Edits to an antibody Fv against the myeloid/lymphoid or mixed-lineage leukemia protein 3 homolog

The binder, an antibody Fv, covered a surface of loops, short strands and a helical turn on a cysteine-rich segment of the myeloid/lymphoid or mixed-lineage leukemia protein 3 homolog. All structures and changes in binding were computed, not measured.

Target sequence: GSSGSSGANCAVCDSPGDLLDQFFCTTCGQHYHGMCLDIAVTPLKRAGWQCPECKVCQNCKQSGEDSKMLVCDTCDKGYHTFCLQPVMKSVPTNGWKCKNCRICISGPSSG

Starting heavy and light chains: VH: QVQLLESGAELARPGASVKLSCKASGYVNRYDNAQWVRQRPGQGLEWIGAILPVLNIKRYSQKFKGKATLTADTSSSTASMQLSSLASEDSAVYYCARSHNNDEYWGQGTSVTVSS VL: DIQMTQSPSSLSASLGGKVTITCKANQDVKKYVAWYQHKPGKGPRLLIYYASTLLSGISSRFSGSGSGRDYSFSISNLEPEDAATYYCLQKGYTADTFGGGTKLEIK

Structure prediction before any mutation:
Amino acid sequence: GSSGSSGANCAVCDSPGDLLDQFFCTTCGQHYHGMCLDIAVTPLKRAGWQCPECKVCQNCKQSGEDSKMLVCDTCDKGYHTFCLQPVMKSVPTNGWKCKNCRICISGPSSG
Amino acid sequence: QVQLLESGAELARPGASVKLSCKASGYVNRYDNAQWVRQRPGQGLEWIGAILPVLNIKRYSQKFKGKATLTADTSSSTASMQLSSLASEDSAVYYCARSHNNDEYWGQGTSVTVSS
Amino acid sequence: DIQMTQSPSSLSASLGGKVTITCKANQDVKKYVAWYQHKPGKGPRLLIYYASTLLSGISSRFSGSGSGRDYSFSISNLEPEDAATYYCLQKGYTADTFGGGTKLEIK
């Protein structure tokens, strides 16, 4: 039935819950509570979201080299350090924003 | 139908470690999680922890942090729990379960006995 | 970790009767509560999840309800096979917690 299947369970805790607190991976179809992944849920992050297993670099479209994969604090998309312009030699320790998210601070939705 | 093959009963001395395993047979969803529960003699069920193997995400009861270490291998459909620094109060029946979207499969339990 | 207070710790009831078991959490748990049956020599069996959703294949004689901190579980039209220990389980983001259990005897 539609009511019983509309809120698929989070793969981590195997509980349904508030859909506004969940991510849906567009690649594997699994649901995850943001709290179960320690990722804050925002509309920008939810758009086209990929889970940590499915996440690929937005520049080269490949997974792998996870130690060199940066994840944007704002949109949660992945970028290999060696795919950036300019190339980054090391992973920042204090968070990172991709080029697209650094530019859009004053947009209409930011208020 | 999924069946769980559990490792056999363990007899251990205080201070030792044991490793319990739980292997699923039959079709297993790649996104199954695995959980561990124990029951001491005359006591109720205690939740120990769970692991989501595909992401290697682990959850532990605060009581069992430092006591239990969960691991899993998705290619062999095996979840394992190592219990360290065993004491007499760790003597119990330990159950494993696998689940995805509330389809749960439980083992019959593995006895661990800690004696001097 | 959440604390779950389950009551009663034991109870005895007649065939065909009805029993109700309760669990109270020490904070709002947003219906993330499941109910399990456990019989000696067997693994636990999930009956109800998300406070009130009956697992497929489980008799409609079992039911659950509640919200916030307060949750109830009932068995109607008791049968001899219902003799078991029943547990609530709070399912949390970082850890789950069982209630203390209720041993049900059928007279």

The covered surface comprised the target loop from Asn9 to Gly17, a stretch from Cys28 to Cys36, and Pro52 and Glu53. Numbering ran sequentially along each chain, without an antibody scheme. Each design was made from the running best, initially the starting Fv, and compared with it.

Design 1. The edits were heavy tyrosine 31 to phenylalanine, heavy leucine 52 to glycine, heavy leucine 55 to phenylalanine and light lysine 91 to arginine. Heavy Tyr31 had rested against target Cys28 and Gln30, heavy Leu52 against target Ala11 and Val12, and heavy Leu55 against target Tyr32, Pro52 and Glu53. Light Lys91 had grazed target Cys13 through Ser15. Binding was predicted to be far looser, with no reliable pose. Glycine may have left a nonpolar patch uncovered, although no edit was isolated.

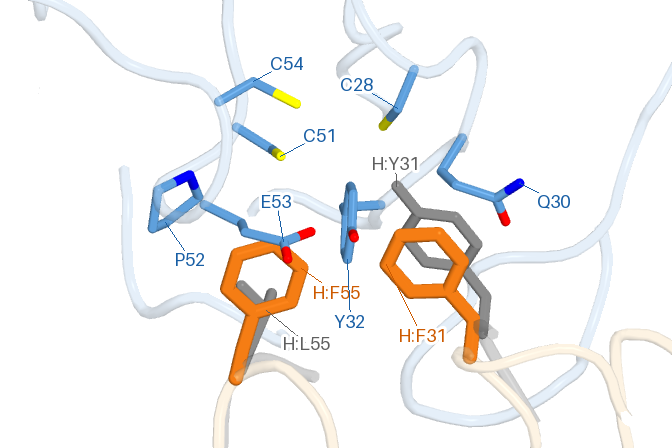
Heavy leucine 55 and tyrosine 31 to phenylalanine, overlaid on the earlier pose near target Gln30, Tyr32 and Pro52, with old side chains gray, new ones orange and target residues blue. Here and below, any dashes link polar atoms that lie close in one sampled model; only those that persist from model to model count as bonds in the text.

Design 2. Heavy arginine 30 went to asparagine, light tyrosine 32 to leucine, light lysine 91 to glycine and light tyrosine 93 to serine. Heavy Arg30 had formed a salt bridge with target Glu53, and light Lys91 had made only glancing contact. Light Tyr32 had covered target Ser15 through Gly17, and light Tyr93 target His33, Met35 and Cys36. The variant was expected to grip much more loosely and could not be placed confidently. Losing a charge pair and aromatic surface together was a plausible cause.

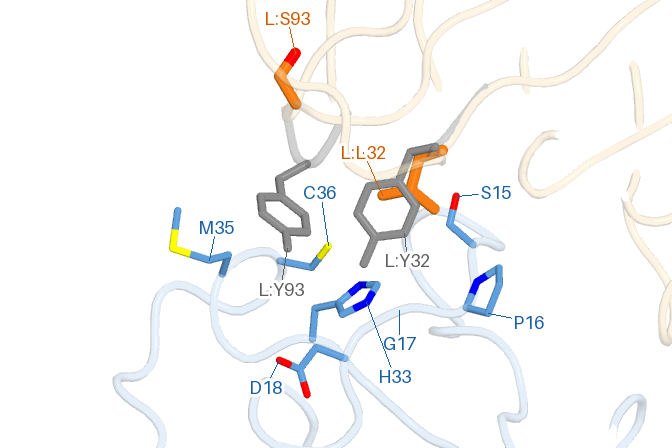
Light tyrosine 32 to leucine and tyrosine 93 to serine, overlaid on the earlier pose near target Pro16, His33 and Met35.

Design 3. Heavy tyrosine 31, beside target Cys28 and Gln30, was changed to proline, and light tyrosine 50, against target Pro16, to aspartate. The pair was predicted to fall far short of the running best, and its pose was uncertain. Proline may have distorted the first heavy loop, or aspartate may have suited a nonpolar neighbor poorly.

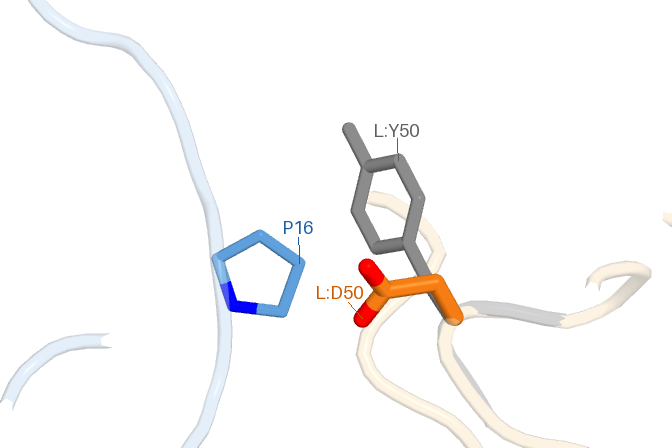
Light tyrosine 50 to aspartate, overlaid on the earlier pose beside target Pro16.

Design 4. The edits were heavy histidine 100 to tyrosine and heavy asparagine 101 to tyrosine. Heavy His100 had brushed target Asp14 and Gln30, while heavy Asn101 had hydrogen-bonded to the target Asn9 backbone and, through its own backbone, to target Asp14. The edits seemed to strongly disfavor the modelled complex, and no dependable pose emerged. The larger rings may have crowded this polar contact.

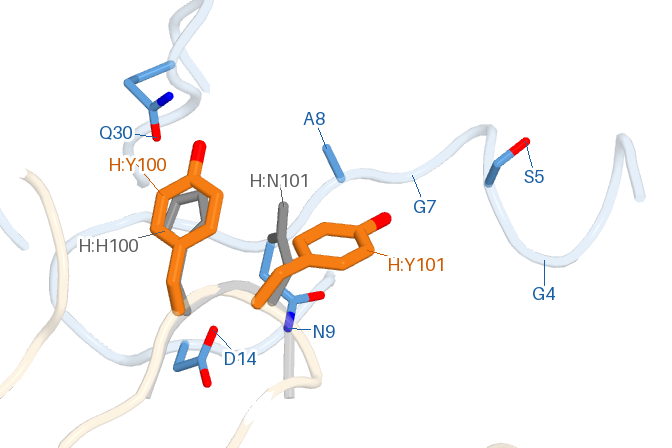
Heavy histidine 100 and asparagine 101 to tyrosine, overlaid on the earlier pose near target Asn9, Asp14 and Gln30.

Design 5. Heavy tyrosine 31 became isoleucine, heavy asparagine 101 aspartate, light tyrosine 50 glycine and light tyrosine 93 histidine. In that order, the old residues had contacted target Cys28 and Gln30; Asn9 and Asp14; Pro16; and His33, Met35 and Cys36. The predicted grip loosened sharply, leaving the pose unresolved. Among several possible causes, aspartate cannot donate a side-chain hydrogen bond and would bring negative charge near target Asp14.

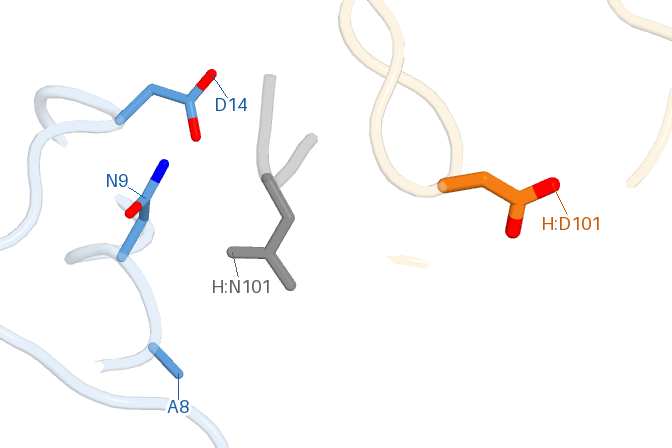
Heavy asparagine 101 to aspartate, overlaid on the earlier pose near target Asn9 and Asp14.

Design 6. The edits were heavy tyrosine 31 to valine and heavy arginine 59 to asparagine. The tyrosine had lain against target Cys28 and Gln30, and the arginine along target Val12 and Cys13. Binding was computed to be much weaker, with no trustworthy placement. The shorter side chains may have failed to reach their partners.

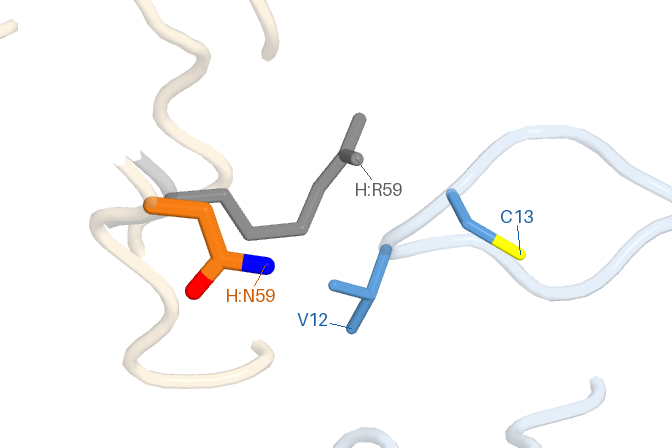
Heavy arginine 59 to asparagine, overlaid on the earlier pose near target Val12 and Cys13.

Design 7. In the heavy chain, asparagine 29 went to proline, aspartate 32 to arginine, aspartate 103 to lysine and glutamate 104 to glutamine. Only heavy Glu104 had a steady target neighbor, the like-charged Asp14. The variant was predicted to hold the target far more loosely, without a credible pose. The contacts did not explain this, although proline or arginine may have reshaped the first heavy loop.

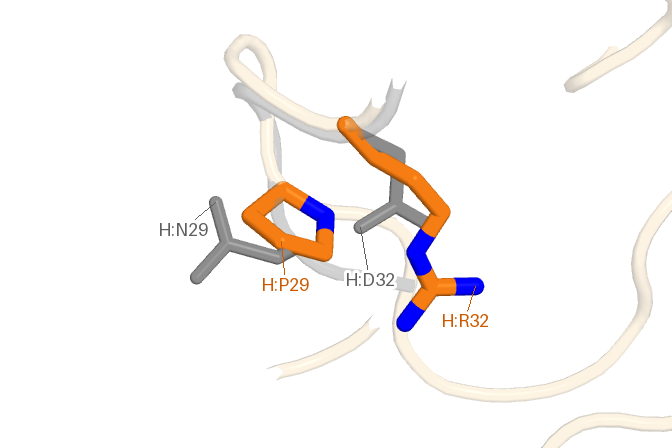
Heavy aspartate 32 to arginine and asparagine 29 to proline, overlaid on the earlier pose, with no target residue close enough to draw.

Design 8. The edits were heavy tyrosine 31 to histidine, heavy aspartate 103 to arginine and light tyrosine 93 to phenylalanine. Heavy Tyr31 had touched target Cys28 and Gln30, light Tyr93 target His33, Met35 and Cys36, and heavy Asp103 nothing consistently. The variant was predicted to outbind the running best and replaced it. Both new rings kept the old partners, heavy Arg103 made no steady contact, and light Tyr32 gained a hydrogen bond to target His33. Added positive charge may have suited a site bearing several acidic residues, but no edit could be credited alone.

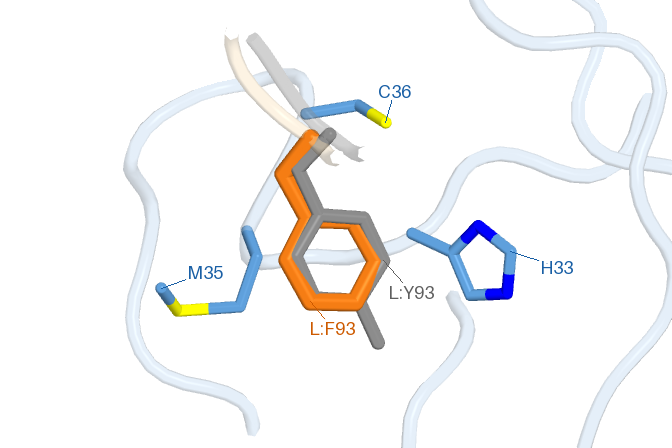
Light tyrosine 93 to phenylalanine, with target His33, Met35 and Cys36.

Design 9. The sole edit was heavy aspartate 32 to serine, at a position without steady target contact. It was predicted to favor complex formation and was carried forward. The serine also stayed clear of the target, and heavy Asn33 lost a hydrogen bond to the target Ala11 backbone, so contacts did not account for the gain. A small neutral residue may have suited the loop or eased long-range repulsion.

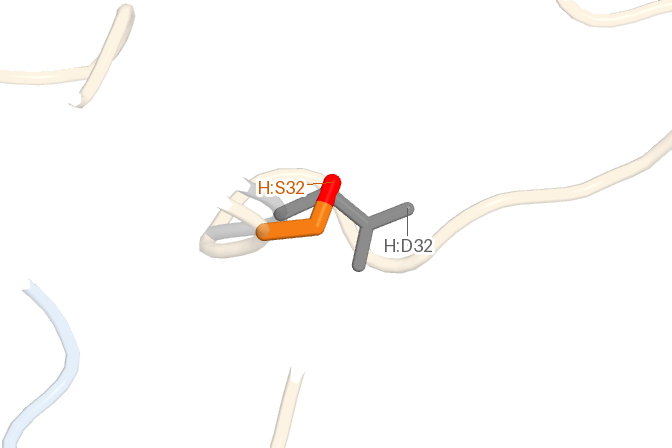
Heavy aspartate 32 to serine, with no target residue close enough to draw.

Design 10. Heavy asparagine 33 was changed to arginine, heavy asparagine 102 to glycine and light phenylalanine 93 to tyrosine. Heavy Asn33 had hydrogen-bonded to the target Val12 backbone, and heavy Asn102 to target Asn9 and, by its backbone, Asp14. Light Phe93 had covered target His33, Met35 and Cys36. The modelled grip weakened greatly, and the pose was indeterminate. Because light Tyr93 had been accommodated at the start, disruption of the heavy-chain hydrogen bonds seemed the likelier cause.

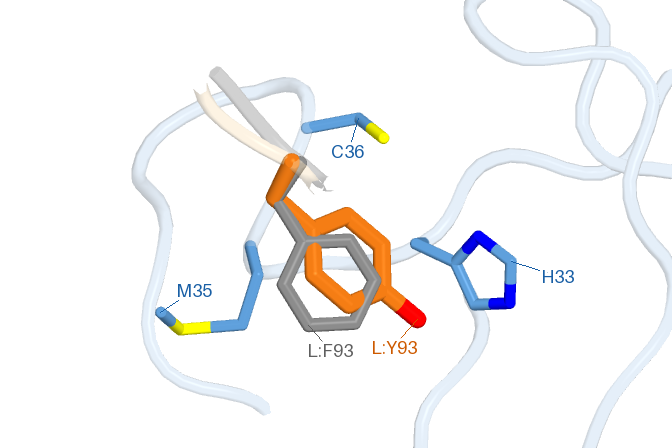
Light phenylalanine 93 to tyrosine, overlaid on the earlier pose near target His33, Met35 and Cys36.

Design 11. The edits were heavy valine 28 to isoleucine and heavy glutamate 104 to glutamine. The valine had no lasting target contact, and the glutamate had sat near target Asp14. Binding was predicted to be tighter, and this became the running best. Neither new residue touched the target steadily. Relief of charge repulsion was a reasonable explanation, although the glutamine was never tested alone and had not rescued design 7.

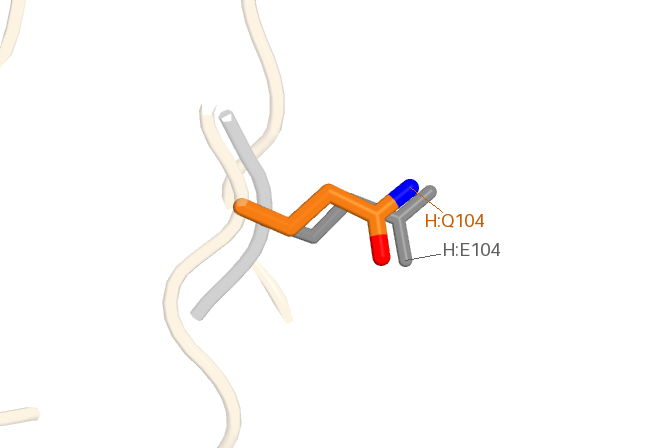
Heavy glutamate 104 to glutamine, with no target residue close enough to draw.

Design 12. Heavy leucine 52 became tyrosine, heavy asparagine 102 serine, light lysine 31 glutamate and light tyrosine 32 aspartate. Heavy Leu52 had touched target Ala11 and Val12, and heavy Asn102 had bonded to target Asn9 and Asp14. Light Tyr32 had lain on target Ser15, Gly17 and His33, hydrogen-bonding to the last, while light Lys31 had no steady partner. The variant was expected to grip more tightly and was adopted.

Heavy Tyr52 kept the leucine's contacts and also packed against and hydrogen-bonded to target Tyr32. Heavy Ser102 preserved the asparagine's bonds, light Asp32 exchanged the ring's contacts for a hydrogen bond to target Ser15, and light Glu31 remained free. Light Lys91 settled against target Ser15, and heavy Asn101 gained a bond to the target Asn9 backbone, while heavy Ser99 lost one to target Asp14. The added packing and new bonds may together have outweighed the losses.

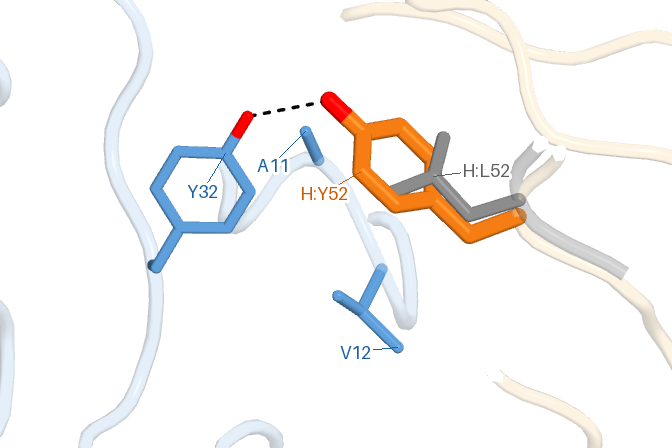
Heavy leucine 52 to tyrosine, with target Ala11, Val12 and Tyr32.

Design 13. The edits were light tyrosine 50 to asparagine and light phenylalanine 93 to tyrosine. The old rings had covered, respectively, target Pro16 and Gly17, and target His33, Met35 and Cys36. Predicted binding tracked the running best closely, and the edits were not kept. Light Asn50 reached only target Pro16, while light Tyr93 kept its packing and added a hydrogen bond to target Asp21. Heavy Ser99 regained its bond to target Asp14 as heavy Asn101 lost that to target Asn9. These changes may have offset one another.

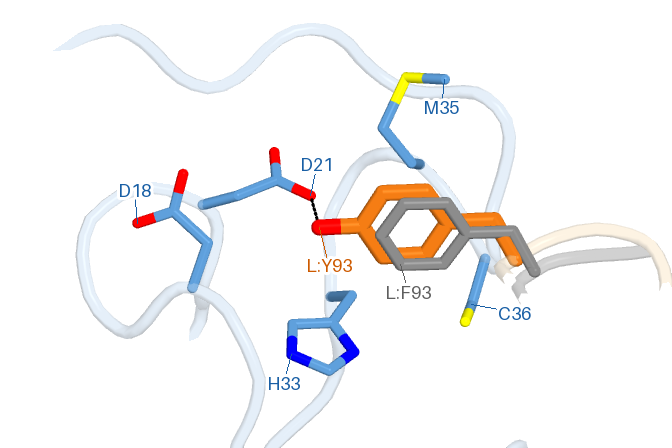
Light phenylalanine 93 to tyrosine, with target Asp21, His33, Met35 and Cys36.

Design 14. The only edit was heavy arginine 30 to tyrosine, at the salt bridge to target Glu53. It was predicted to strongly disfavor complex formation, and no convincing pose remained. Neutral tyrosine could not replace the charge pair, which suggested that the salt bridge anchored the binder. Design 2, with asparagine here, was consistent with this.

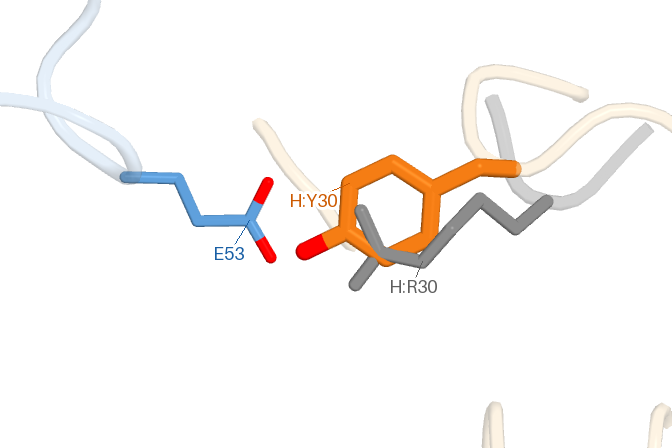
Heavy arginine 30 to tyrosine, overlaid on the earlier pose beside target Glu53.

Design 15. Heavy serine 102, bonded to target Asn9 and Asp14, went to asparagine, and light tyrosine 50, over target Pro16 and Gly17, to phenylalanine. The computed grip neither tightened nor loosened appreciably, so the running best stood. Light Phe50 kept the packing, suggesting that the hydroxyl was dispensable. Heavy Asn102 bonded only to the target Asp14 backbone. Heavy Asn101 lost its bonds and light Lys91 its packing, but new bonds from heavy Asn33 to target Ala11 and Asp14, and from heavy Ser99 to target Asp14, may have compensated.

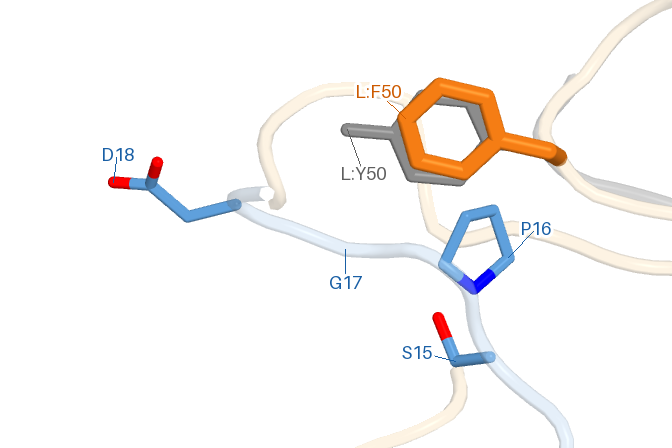
Light tyrosine 50 to phenylalanine, with target Pro16 and Gly17.

Design 16. The edits were heavy asparagine 33 to threonine, heavy serine 102 to methionine and light tyrosine 50 to arginine. The asparagine had bonded to the target Val12 backbone and the serine to target Asn9 and Asp14, while the tyrosine had covered target Pro16 and Gly17. Binding was predicted to be looser. Heavy Thr33 and Met102 replaced side-chain hydrogen bonds with packing, although the latter kept its backbone bond to target Asp14. Heavy Asn101 also lost its bond to target Asn9. Light Arg50 kept the packing and bonded to the target Gly17 backbone, and heavy Ser99 bonded to target Asp14, but these gains apparently fell short.

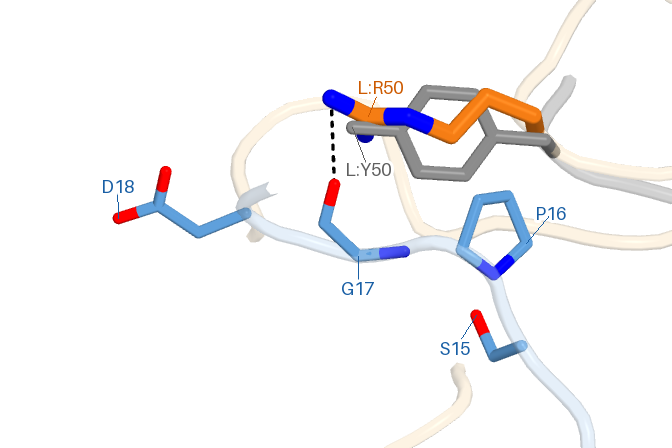
Light tyrosine 50 to arginine, with target Pro16 and Gly17.

Design 17. Heavy leucine 55 became threonine, heavy serine 102 lysine, light aspartate 32 tryptophan and light phenylalanine 93 tyrosine. In that order, the old residues had engaged target Tyr32, Pro52 and Glu53; Asn9 and Asp14; Ser15; and His33, Met35 and Cys36. The variant was expected to grip far more loosely, and its placement was unreliable. Reduced packing at heavy 55 or crowding by lysine or tryptophan may have been responsible, since light Tyr93 had been tolerated before.

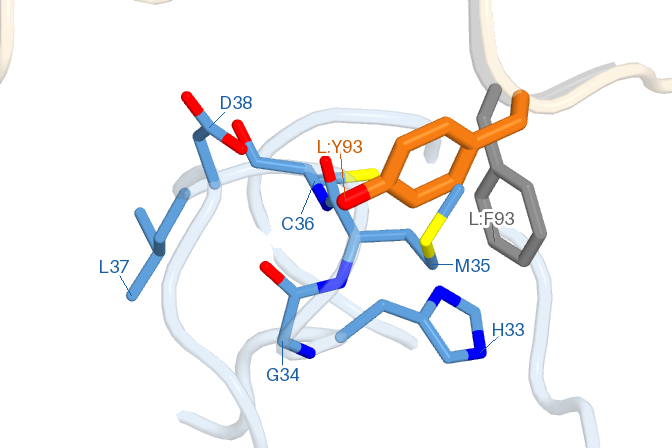
Light phenylalanine 93 to tyrosine, overlaid on the earlier pose near target His33, Met35 and Cys36.

Design 12, which also carried the edits of designs 8, 9 and 11, was the best overall. It was predicted to bind far better than the starting Fv, with a confidently modelled interface.

Final heavy and light chains: VH: QVQLLESGAELARPGASVKLSCKASGYINRHSNAQWVRQRPGQGLEWIGAIYPVLNIKRYSQKFKGKATLTADTSSSTASMQLSSLASEDSAVYYCARSHNSRQYWGQGTSVTVSS VL: DIQMTQSPSSLSASLGGKVTITCKANQDVKEDVAWYQHKPGKGPRLLIYYASTLLSGISSRFSGSGSGRDYSFSISNLEPEDAATYYCLQKGFTADTFGGGTKLEIK

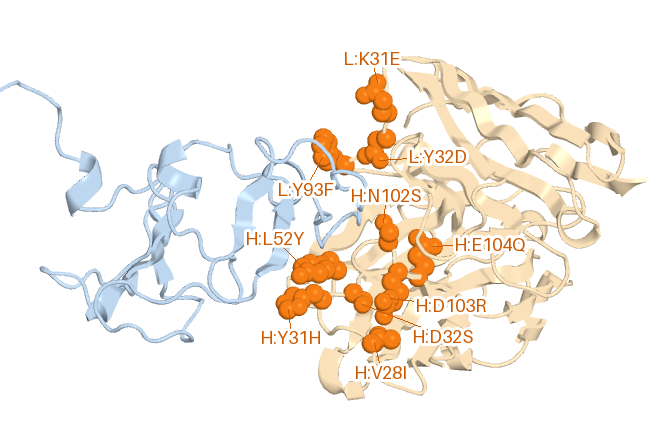
The final complex, with the target pale blue, the binder pale orange and side chains that differ from the start as orange spheres.

The predictions favored arginine at heavy 30 opposite target Glu53, and small polar residues at heavy 33, 101 and 102 to hydrogen-bond with target Val12, Asn9 and Asp14. Around these, they favored packing by heavy Tyr52, Leu55 and Ile57 on target Val12, Tyr32 and Pro52, heavy His31 against target Gln30, and phenylalanine or tyrosine at light 93 over target His33, Met35 and Cys36. Light Asp32 supplied a polar partner for target Ser15, and light 50, on target Pro16, accepted tyrosine, phenylalanine or asparagine. The preferred designs shed acidic residues at heavy 32, 103 and 104, although acids were accommodated at light 31 and 32.

The predictions argued against losing the charge at heavy 30, placing long or bulky side chains at heavy 101 and 102, and reducing packing residues to glycine. Most of these preferences were inferred from combined edits, and only heavy Arg30 and Ser32 were supported by single-edit comparisons.